# An antibody Fv against a bacterial Roadblock/LC7 domain protein

An arginine on the first helix of this bacterial Roadblock/LC7 domain protein marked the site, with both chains of the starting Fv gathered around it. No binding was measured; all structures and outcomes here came from computational prediction.

Target sequence: MPQPNIGYIRNILNQMAASNPDILGCALVSEDGLPIFSVIPGEIEEDSMSAMSATLYALGERVISDLTSGNLEQVYVKGDQGYVVISSVGQIGTLAVIAKPTAKLGYVLMVLRQVISDLTSSH

Starting heavy and light chains: VH: QVQLQQPGAELVKPGASVKLSCKASGYSIKAFAMNWVKQRPGQGLEWIGNIFELLKLINYNERFKSKATLTVDTSSSTAYMQLSSLTSDDSAVYYCARHSLSKDYFDYWGQGTLVTVSA VL: EIVMTQAAPSVPVTPGESVSISCRSSKSLVLSNGKAYLYWFLQRPGQSPQLLIYRASNRYSGVPDRFSGSGSGTAFTLRISRVEAEDVGVYYCLQGVEDPYTFGAGTKLELK

Co-folded model of the target and the binder:
Amino acid sequence: MPQPNIGYIRNILNQMAASNPDILGCALVSEDGLPIFSVIPGEIEEDSMSAMSATLYALGERVISDLTSGNLEQVYVKGDQGYVVISSVGQIGTLAVIAKPTAKLGYVLMVLRQVISDLTSSH
Amino acid sequence: QVQLQQPGAELVKPGASVKLSCKASGYSIKAFAMNWVKQRPGQGLEWIGNIFELLKLINYNERFKSKATLTVDTSSSTAYMQLSSLTSDDSAVYYCARHSLSKDYFDYWGQGTLVTVSA
Amino acid sequence: EIVMTQAAPSVPVTPGESVSISCRSSKSLVLSNGKAYLYWFLQRPGQSPQLLIYRASNRYSGVPDRFSGSGSGTAFTLRISRVEAEDVGVYYCLQGVEDPYTFGAGTKLELK
Repeated sequence: MPQPNIGYIRNILNQMAASNPDILGCALVSEDGLPIFSVIPGEIEEDSMSAMSATLYALGERVISDLTSGNLEQVYVKGDQGYVVISSVGQIGTLAVIAKPTAKLGYVLMVLRQVISDLTSSH
Repeated sequence: QVQLQQPGAELVKPGASVKLSCKASGYSIKAFAMNWVKQRPGQGLEWIGNIFELLKLINYNERFKSKATLTVDTSSSTAYMQLSSLTSDDSAVYYCARHSLSKDYFDYWGQGTLVTVSA
Repeated sequence: EIVMTQAAPSVPVTPGESVSISCRSSKSLVLSNGKAYLYWFLQRPGQSPQLLIYRASNRYSGVPDRFSGSGSGTAFTLRISRVEAEDVGVYYCLQGVEDPYTFGAGTKLELK
């Protein structure tokens, strides 16, 4: 079995966006807020989006820990023109997905879970 | 400003090993892939392999798999390539090059280290 | 392993003329996202390679607009309009689709 490489990771992330028309873009971000990979529509600043995603996730961790004593599973931010889901990718960082407002959250979460599994199974 | 610093030259004996360094500044070395490329005098470019520390990916061109070992020390922001069992065929310039997964740039290259394997 | 072929080992040119350098791959470089992962580099004498074109047709930041890339699939071209003396060197194509990443053998641009 060939060892996972940079091309494999690139293909997984590009395929997520290309194969799911309800997904408008994604960003893989390190714990430090550094962009590793992104496919972001329009004129959105990659560095700014990456930093905001990391900050949102860190705040979500604190909120869930303080209020429920639990562990954060994902951050969900919904607006009237779309929503963003942010999940942990093990020790790599976080994966944020931007979705159309009409996209079914359950489907987006299923896609996200599969992609995260593919990214972390490369170990 | 992004820079990759490599020592200019290494003189080594046949059968020995050498560990080439590539010190990165101006960016986080763990968040980008580091590629290594060989160029014999007057010859073309040959990809040796790469390492992406944050993703825990290390991949080699099969022709170099028993010759080269790639590592990254994030605390010193330095990538290393160890070449073992040196022969005259290993005499070349060795470059490190940064590869952005997101943009697919190979945009910053070190100045290269000339390895000379002398009898 | 994808073989990259630059059929011309050298191309003589007069300053001010335009020139095209070809690169062919043994396998399509176009991925499912529709993008071709083909790179062009210039290595000037005594220097390290420098990126000119990424993903077949995109000029890297700071590269003069007289450099342009075209092609898709397995056939790619680097065009240099109004060649200048500083353009002398060896031009390499690189595929970044699959391991091992592979370079063409290079095309040396020489002044007549």

The arginine was target R10. Beside it lay a hydrophobic patch, including I6, I9, I36, F37 and I92, and an N-terminal loop carrying P4 and N5. Numbering is sequential along each chain, not by an antibody scheme. Each design was built from, and compared with, the best so far, called the template.

## The arginine and the N-terminal loop

The first design made the edit heavy D104E in CDR-H3, where the aspartate formed a salt bridge with target R10. It was predicted to be unfavorable for binding. The glutamate lay against target F37 without the bridge, and heavy L101 traded R10 for target I6. The charge was unchanged, so the extra methylene probably misplaced it.

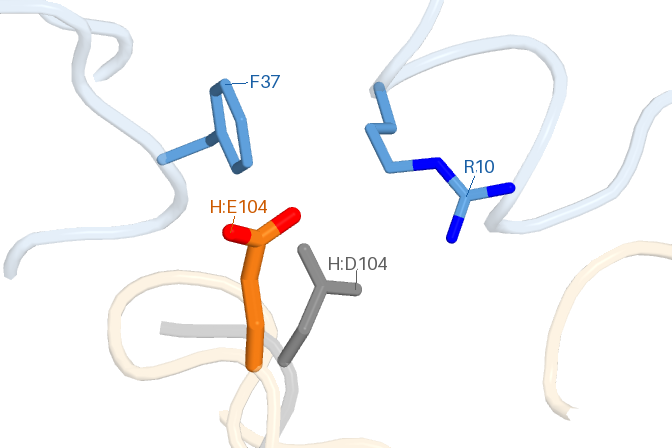
Heavy D104E with target R10 and F37, showing the old side chain in gray, the new one in orange and target residues in blue. In every panel, a dashed line is a polar contact in that particular model; some don't hold up in repeat predictions, and the text doesn't count them.

Light V97L enlarged a CDR-L3 valine that only grazed target R10. The edit made the modelled binder stickier, and this design became the template. The leucine merely brushed target G7 and R10, but light N33 gained a hydrogen bond to target N14, while heavy A33 left I6. Any benefit may have been indirect.

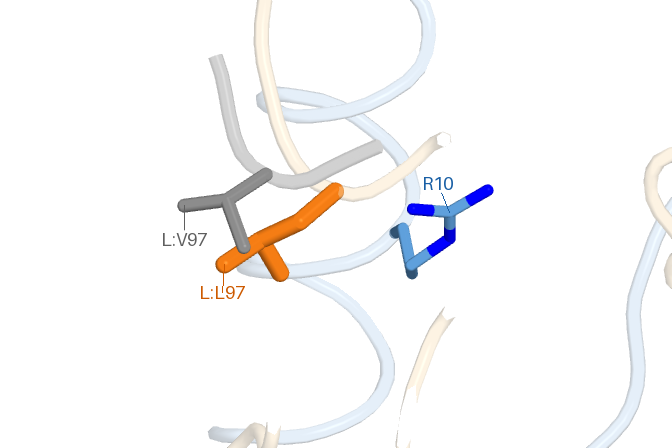
Light V97L with target R10.

Heavy N59T altered a CDR-H2 asparagine that rested against target N5. This design was predicted to fall far short of the template. The model could not place it reliably, so its contacts were unknown. In the starting complex, the asparagine had also hydrogen-bonded to the backbone of target P4, which a shorter, branched threonine might not reach.

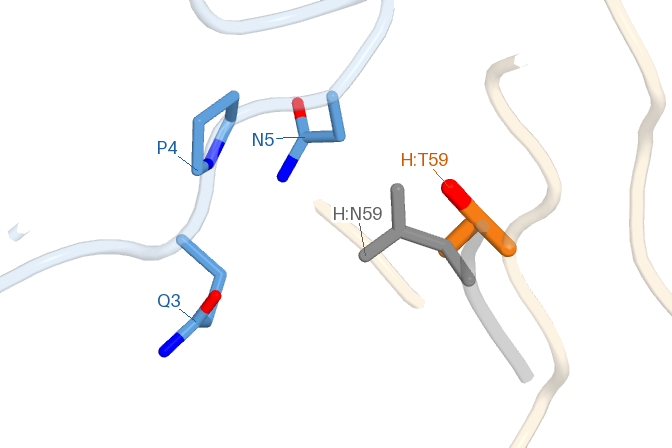
Heavy N59T with target Q3, P4 and N5.

Heavy D104E was tried again, now alongside light L97, with the aspartate still bridging to target R10. It was computed to be neutral for binding and was not kept. The glutamate only skimmed target R10 and N14. Losing the bridge was therefore not always costly, though the contacts did not show why.

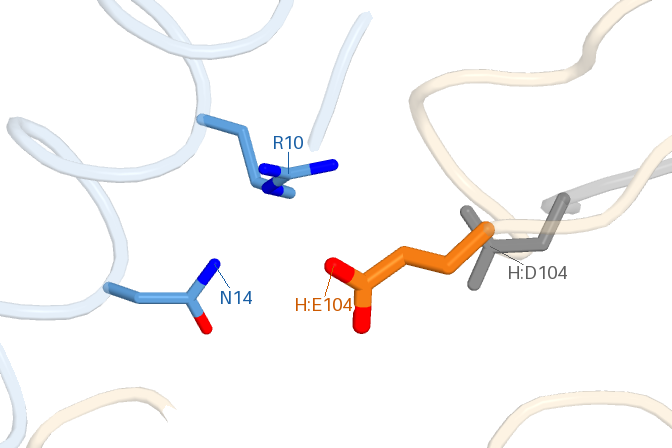
Heavy D104E with target R10 and N14.

Heavy N59R put a long, charged side chain in place of the asparagine beside target N5. The predicted binder was far less sticky, and no trustworthy complex emerged. With both a smaller and a larger replacement faring badly, this position seemed to need asparagine's particular reach and amide group.

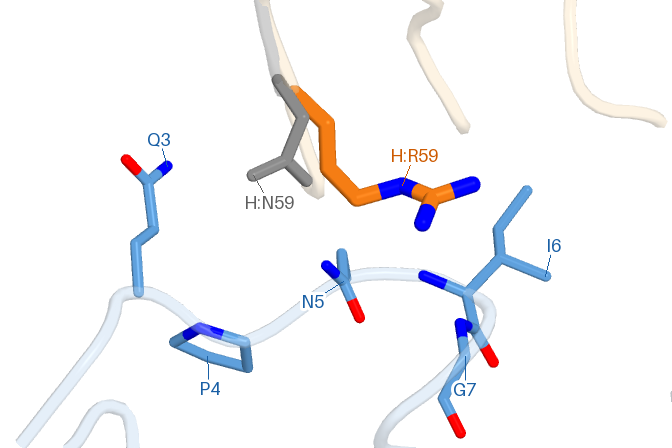
Heavy N59R, laid onto the template's pose, with target Q3, P4, N5, I6 and G7.

## CDR-L1 and the heavy-chain loops

Light S32N replaced a CDR-L1 serine that hydrogen-bonded to target Q15. The design performed like the template in the prediction and was set aside. The asparagine scarcely met Q15. Elsewhere, heavy L54 reached target I92, while heavy K30, A31 and L55 lost target D32, L34 and I36, respectively. The serine's hydrogen bond appeared dispensable.

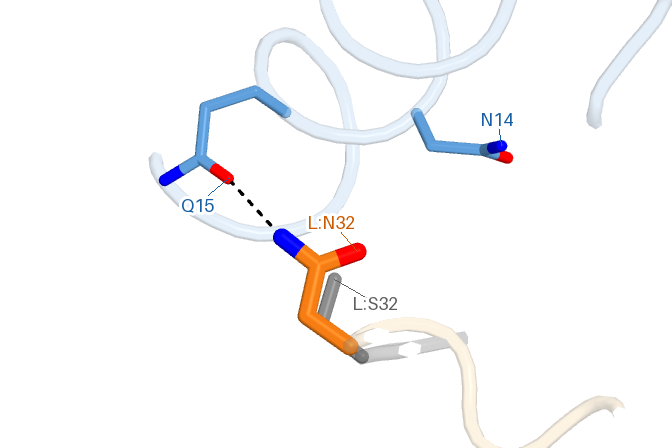
Light S32N with target N14 and Q15.

Heavy L101P changed a CDR-H3 leucine lying against target I6 and F37. It was predicted to be unfavorable for binding. Proline kept both contacts, heavy S102 settled against target P35 and I36, and heavy K103 formed a salt bridge with target D47. However, heavy A31 lost target L34 and light S32 lost Q15. Proline's backbone constraint may have outweighed the gains.

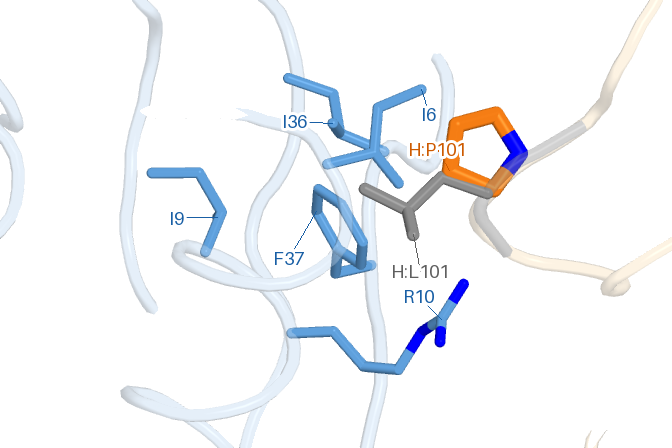
Heavy L101P with target I6, I9, R10, I36 and F37.

The next design combined heavy L54M/L57Q with light N33A/Y37R. Heavy L54 had touched target S30 and I36, and heavy L57 had covered P4, N5 and I6; light N33 had hydrogen-bonded to target N14, and light Y37 had flanked R10. Together the edits left the binder far less sticky in the model, with no dependable placement. Lost hydrophobic contact, a lost amide and a positive charge beside R10 were all plausible causes, but none was isolated.

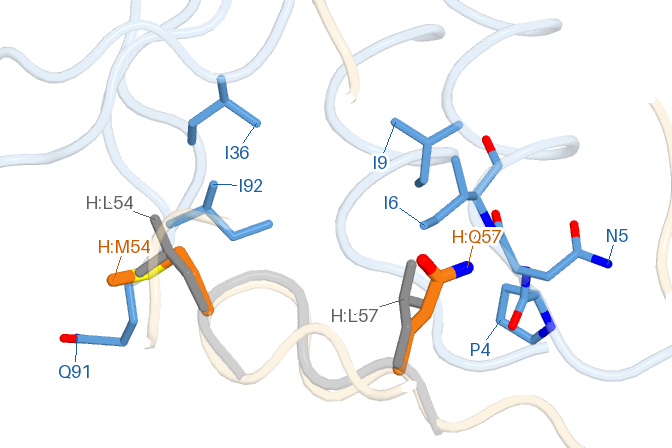
Heavy L54M/L57Q, laid onto the template's pose, with target P4, N5, I6, I9, I36, Q91 and I92.

Light Y37N alone removed the aromatic ring beside target R10. This design was predicted to match the template, which stayed in place. The asparagine hardly reached R10, while heavy S102 gained a hydrogen bond to the backbone of target S38. The ring seemed unnecessary, or its loss was offset.

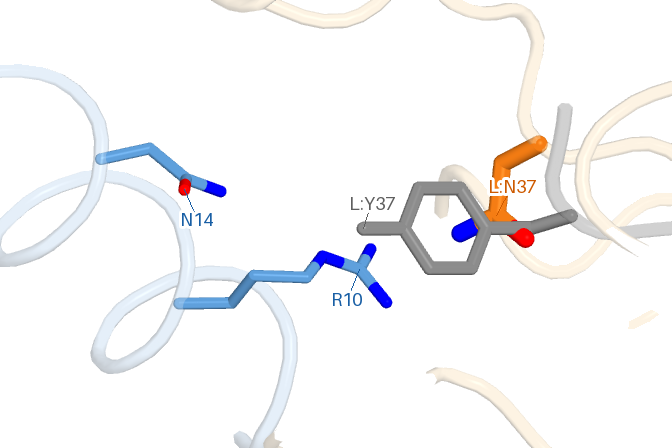
Light Y37N with target R10 and N14.

Light S32R returned to the serine bonded to target Q15. The edit was computed to be unfavorable for binding. Arginine made only glancing contact with Q15. Since asparagine had lost the same bond without penalty, bulk or positive charge was the likelier cause.

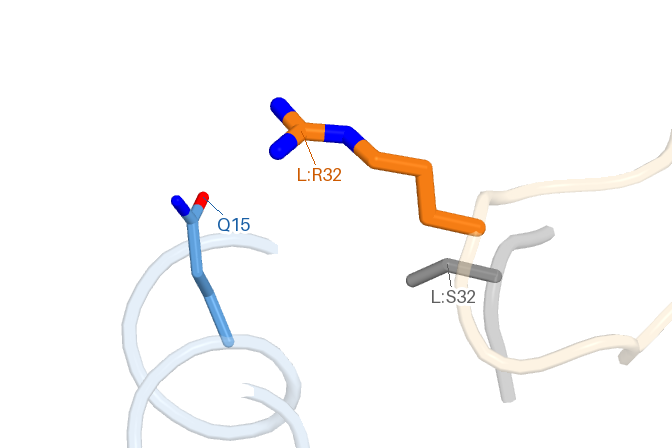
Light S32R with target Q15.

## The hydrophobic patch and its rim

Heavy L55F enlarged a CDR-H2 leucine seated among target I9, I36 and I92. It rendered the predicted binder stickier, giving a new template. Phenylalanine kept those partners and added target L28, suggesting that the ring filled the patch more completely. Heavy A33 regained target I6, heavy L54 shifted from target S30 to I92, and heavy S102 bonded to the S38 backbone, while heavy K30 and A31 lost target D32 and L34.

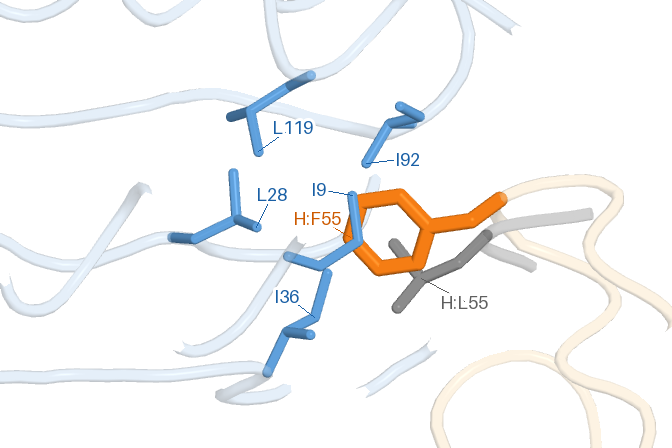
Heavy L55F with target I9, L28, I36, I92 and L119.

Heavy A31D/E53L/S100A came together with light S32N. Heavy A31 had grazed target I36 and light S32 had grazed Q15, while heavy E53 and S100 had no steady target contact. The design was predicted to outperform the template and replaced it.

Heavy D31 lay against target L34 and I36, although near the like charge of target D32. Heavy L53 and A100 stayed off the target, and light N32 remained marginal. Heavy L57, heavy S102 and light L31 gained contact with target I6, I36 and R10, respectively; heavy A33, L101 and S102 lost I6, R10 and F37. The loops may have settled differently, but no single edit could be credited.

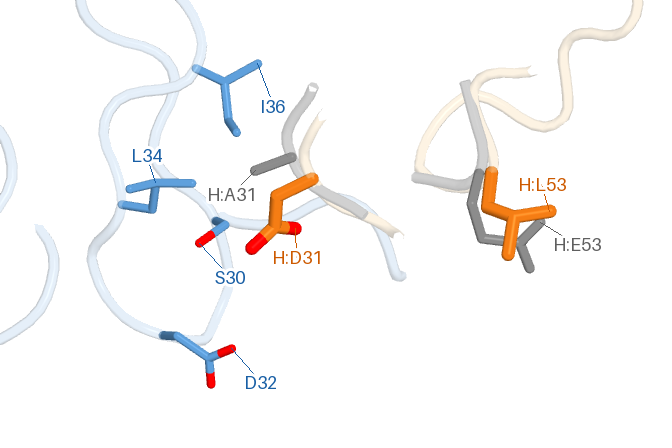
Heavy A31D/E53L with target S30, D32, L34 and I36.

## CDR-L3 and the surrounding contacts

Light L97V restored the original valine where the leucine's backbone now hydrogen-bonded to target R10. The reversal was neutral for predicted binding and was not adopted. Valine barely reached R10, light L31 lost its contact there, and light N33 lost its bond to target N14. Leucine's earlier advantage apparently depended on its surroundings.

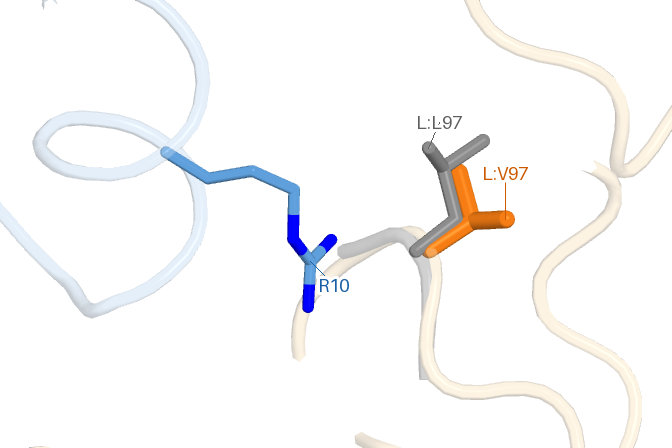
Light L97V with target R10.

Light G96K added a side chain to a glycine whose backbone hydrogen-bonded to target R10. The modelled binder became much less sticky. The backbone bond survived, but heavy S102 lost side-by-side contact with target I36 and light N33 lost its bond to N14. Lysine may have crowded the loops or brought unwelcome positive charge near R10.

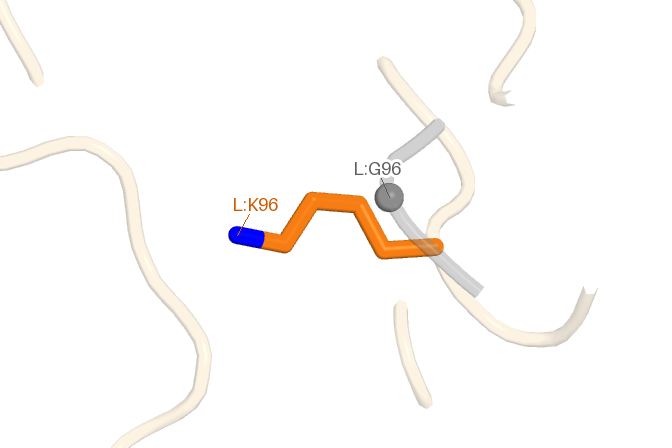
Light G96K, with no target residue close enough to be drawn.

Heavy D104Q removed the charge from the salt-bridge partner of target R10. The design was predicted to underperform the template by a wide margin. Glutamine made only faint contact with R10. Glutamate had also lost the bridge, at less cost on earlier templates, so negative charge here probably helped even without direct pairing.

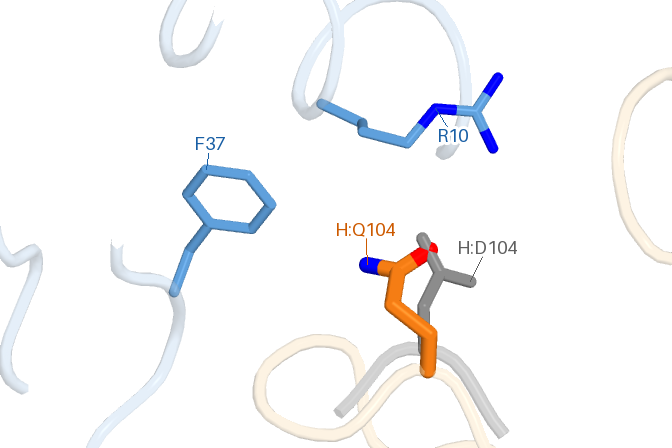
Heavy D104Q with target R10 and F37.

Light N32D placed an acid where asparagine brushed target Q15. It was computed to be neutral for binding, and the template stood. Aspartate was equally marginal, and light L31 lost target R10. This edge position seemed to accept small polar residues interchangeably.

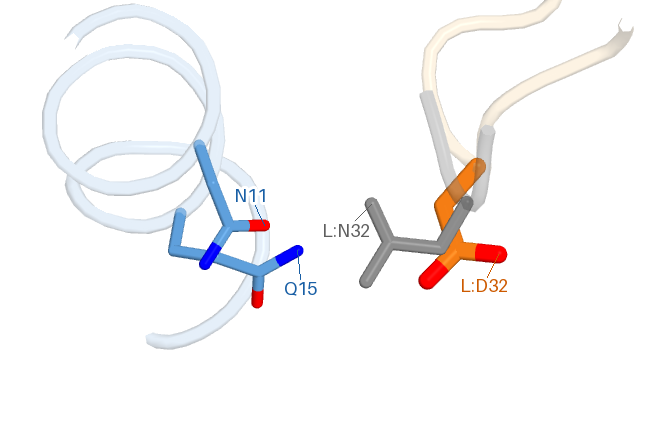
Light N32D with target N11 and Q15.

Heavy F55L took out the ring nestled among target I9, L28, I36 and I92. The edit left the predicted binder less sticky. Leucine retained only I9 and I92. The comparison thus favored phenylalanine in both directions, supporting the inference that it filled the patch better.

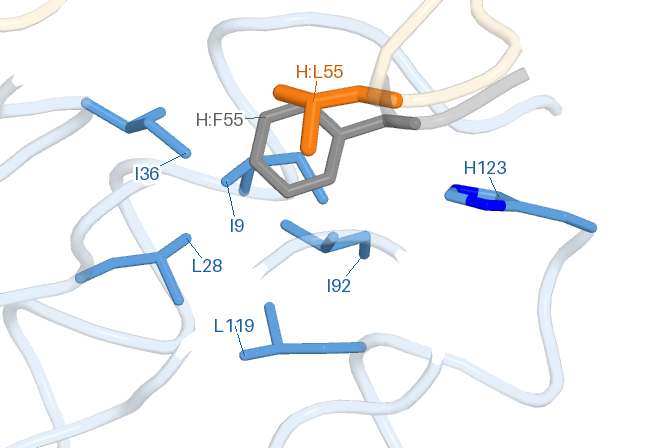
Heavy F55L with target I9, L28, I36, I92, L119 and H123.

## What the target wanted

The best design carried heavy A31D/E53L/L55F/S100A and light S32N/V97L. It was predicted to bind far better than the start, with a confidently modelled interface.

Final heavy and light chains: VH: QVQLQQPGAELVKPGASVKLSCKASGYSIKDFAMNWVKQRPGQGLEWIGNIFLLFKLINYNERFKSKATLTVDTSSSTAYMQLSSLTSDDSAVYYCARHALSKDYFDYWGQGTLVTVSA VL: EIVMTQAAPSVPVTPGESVSISCRSSKSLVLNNGKAYLYWFLQRPGQSPQLLIYRASNRYSGVPDRFSGSGSGTAFTLRISRVEAEDVGVYYCLQGLEDPYTFGAGTKLELK

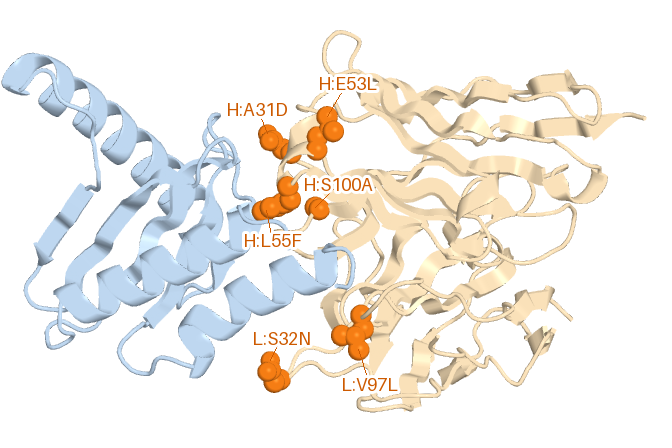
The whole final complex, with the target in pale blue, the binder in pale orange and side chains that differ from the start as orange spheres.

The predictions favored an aromatic ring at heavy 55, against target I9, L28, I36 and I92, and asparagine at heavy 59, beside target P4 and N5. At target R10, they favored aspartate at heavy 104 and glycine at light 96. Leucine was preferred to proline at heavy 101, next to target F37.

Hydrophobic heavy F52, L54 and L57, the backbone pairing of heavy S102 with target I36, and hydrogen bonds from light N33 and D99 to target N14 and N5 also carried the modelled interface, though none was tested alone. There was more latitude at light 32 (small polar residues), light 37 (tyrosine or asparagine) and light 97 (leucine or, in the final setting, valine).

The predictions argued against neutralizing heavy 104, replacing heavy N59, returning heavy 55 to leucine, or placing long, positively charged side chains at light 32 or 96.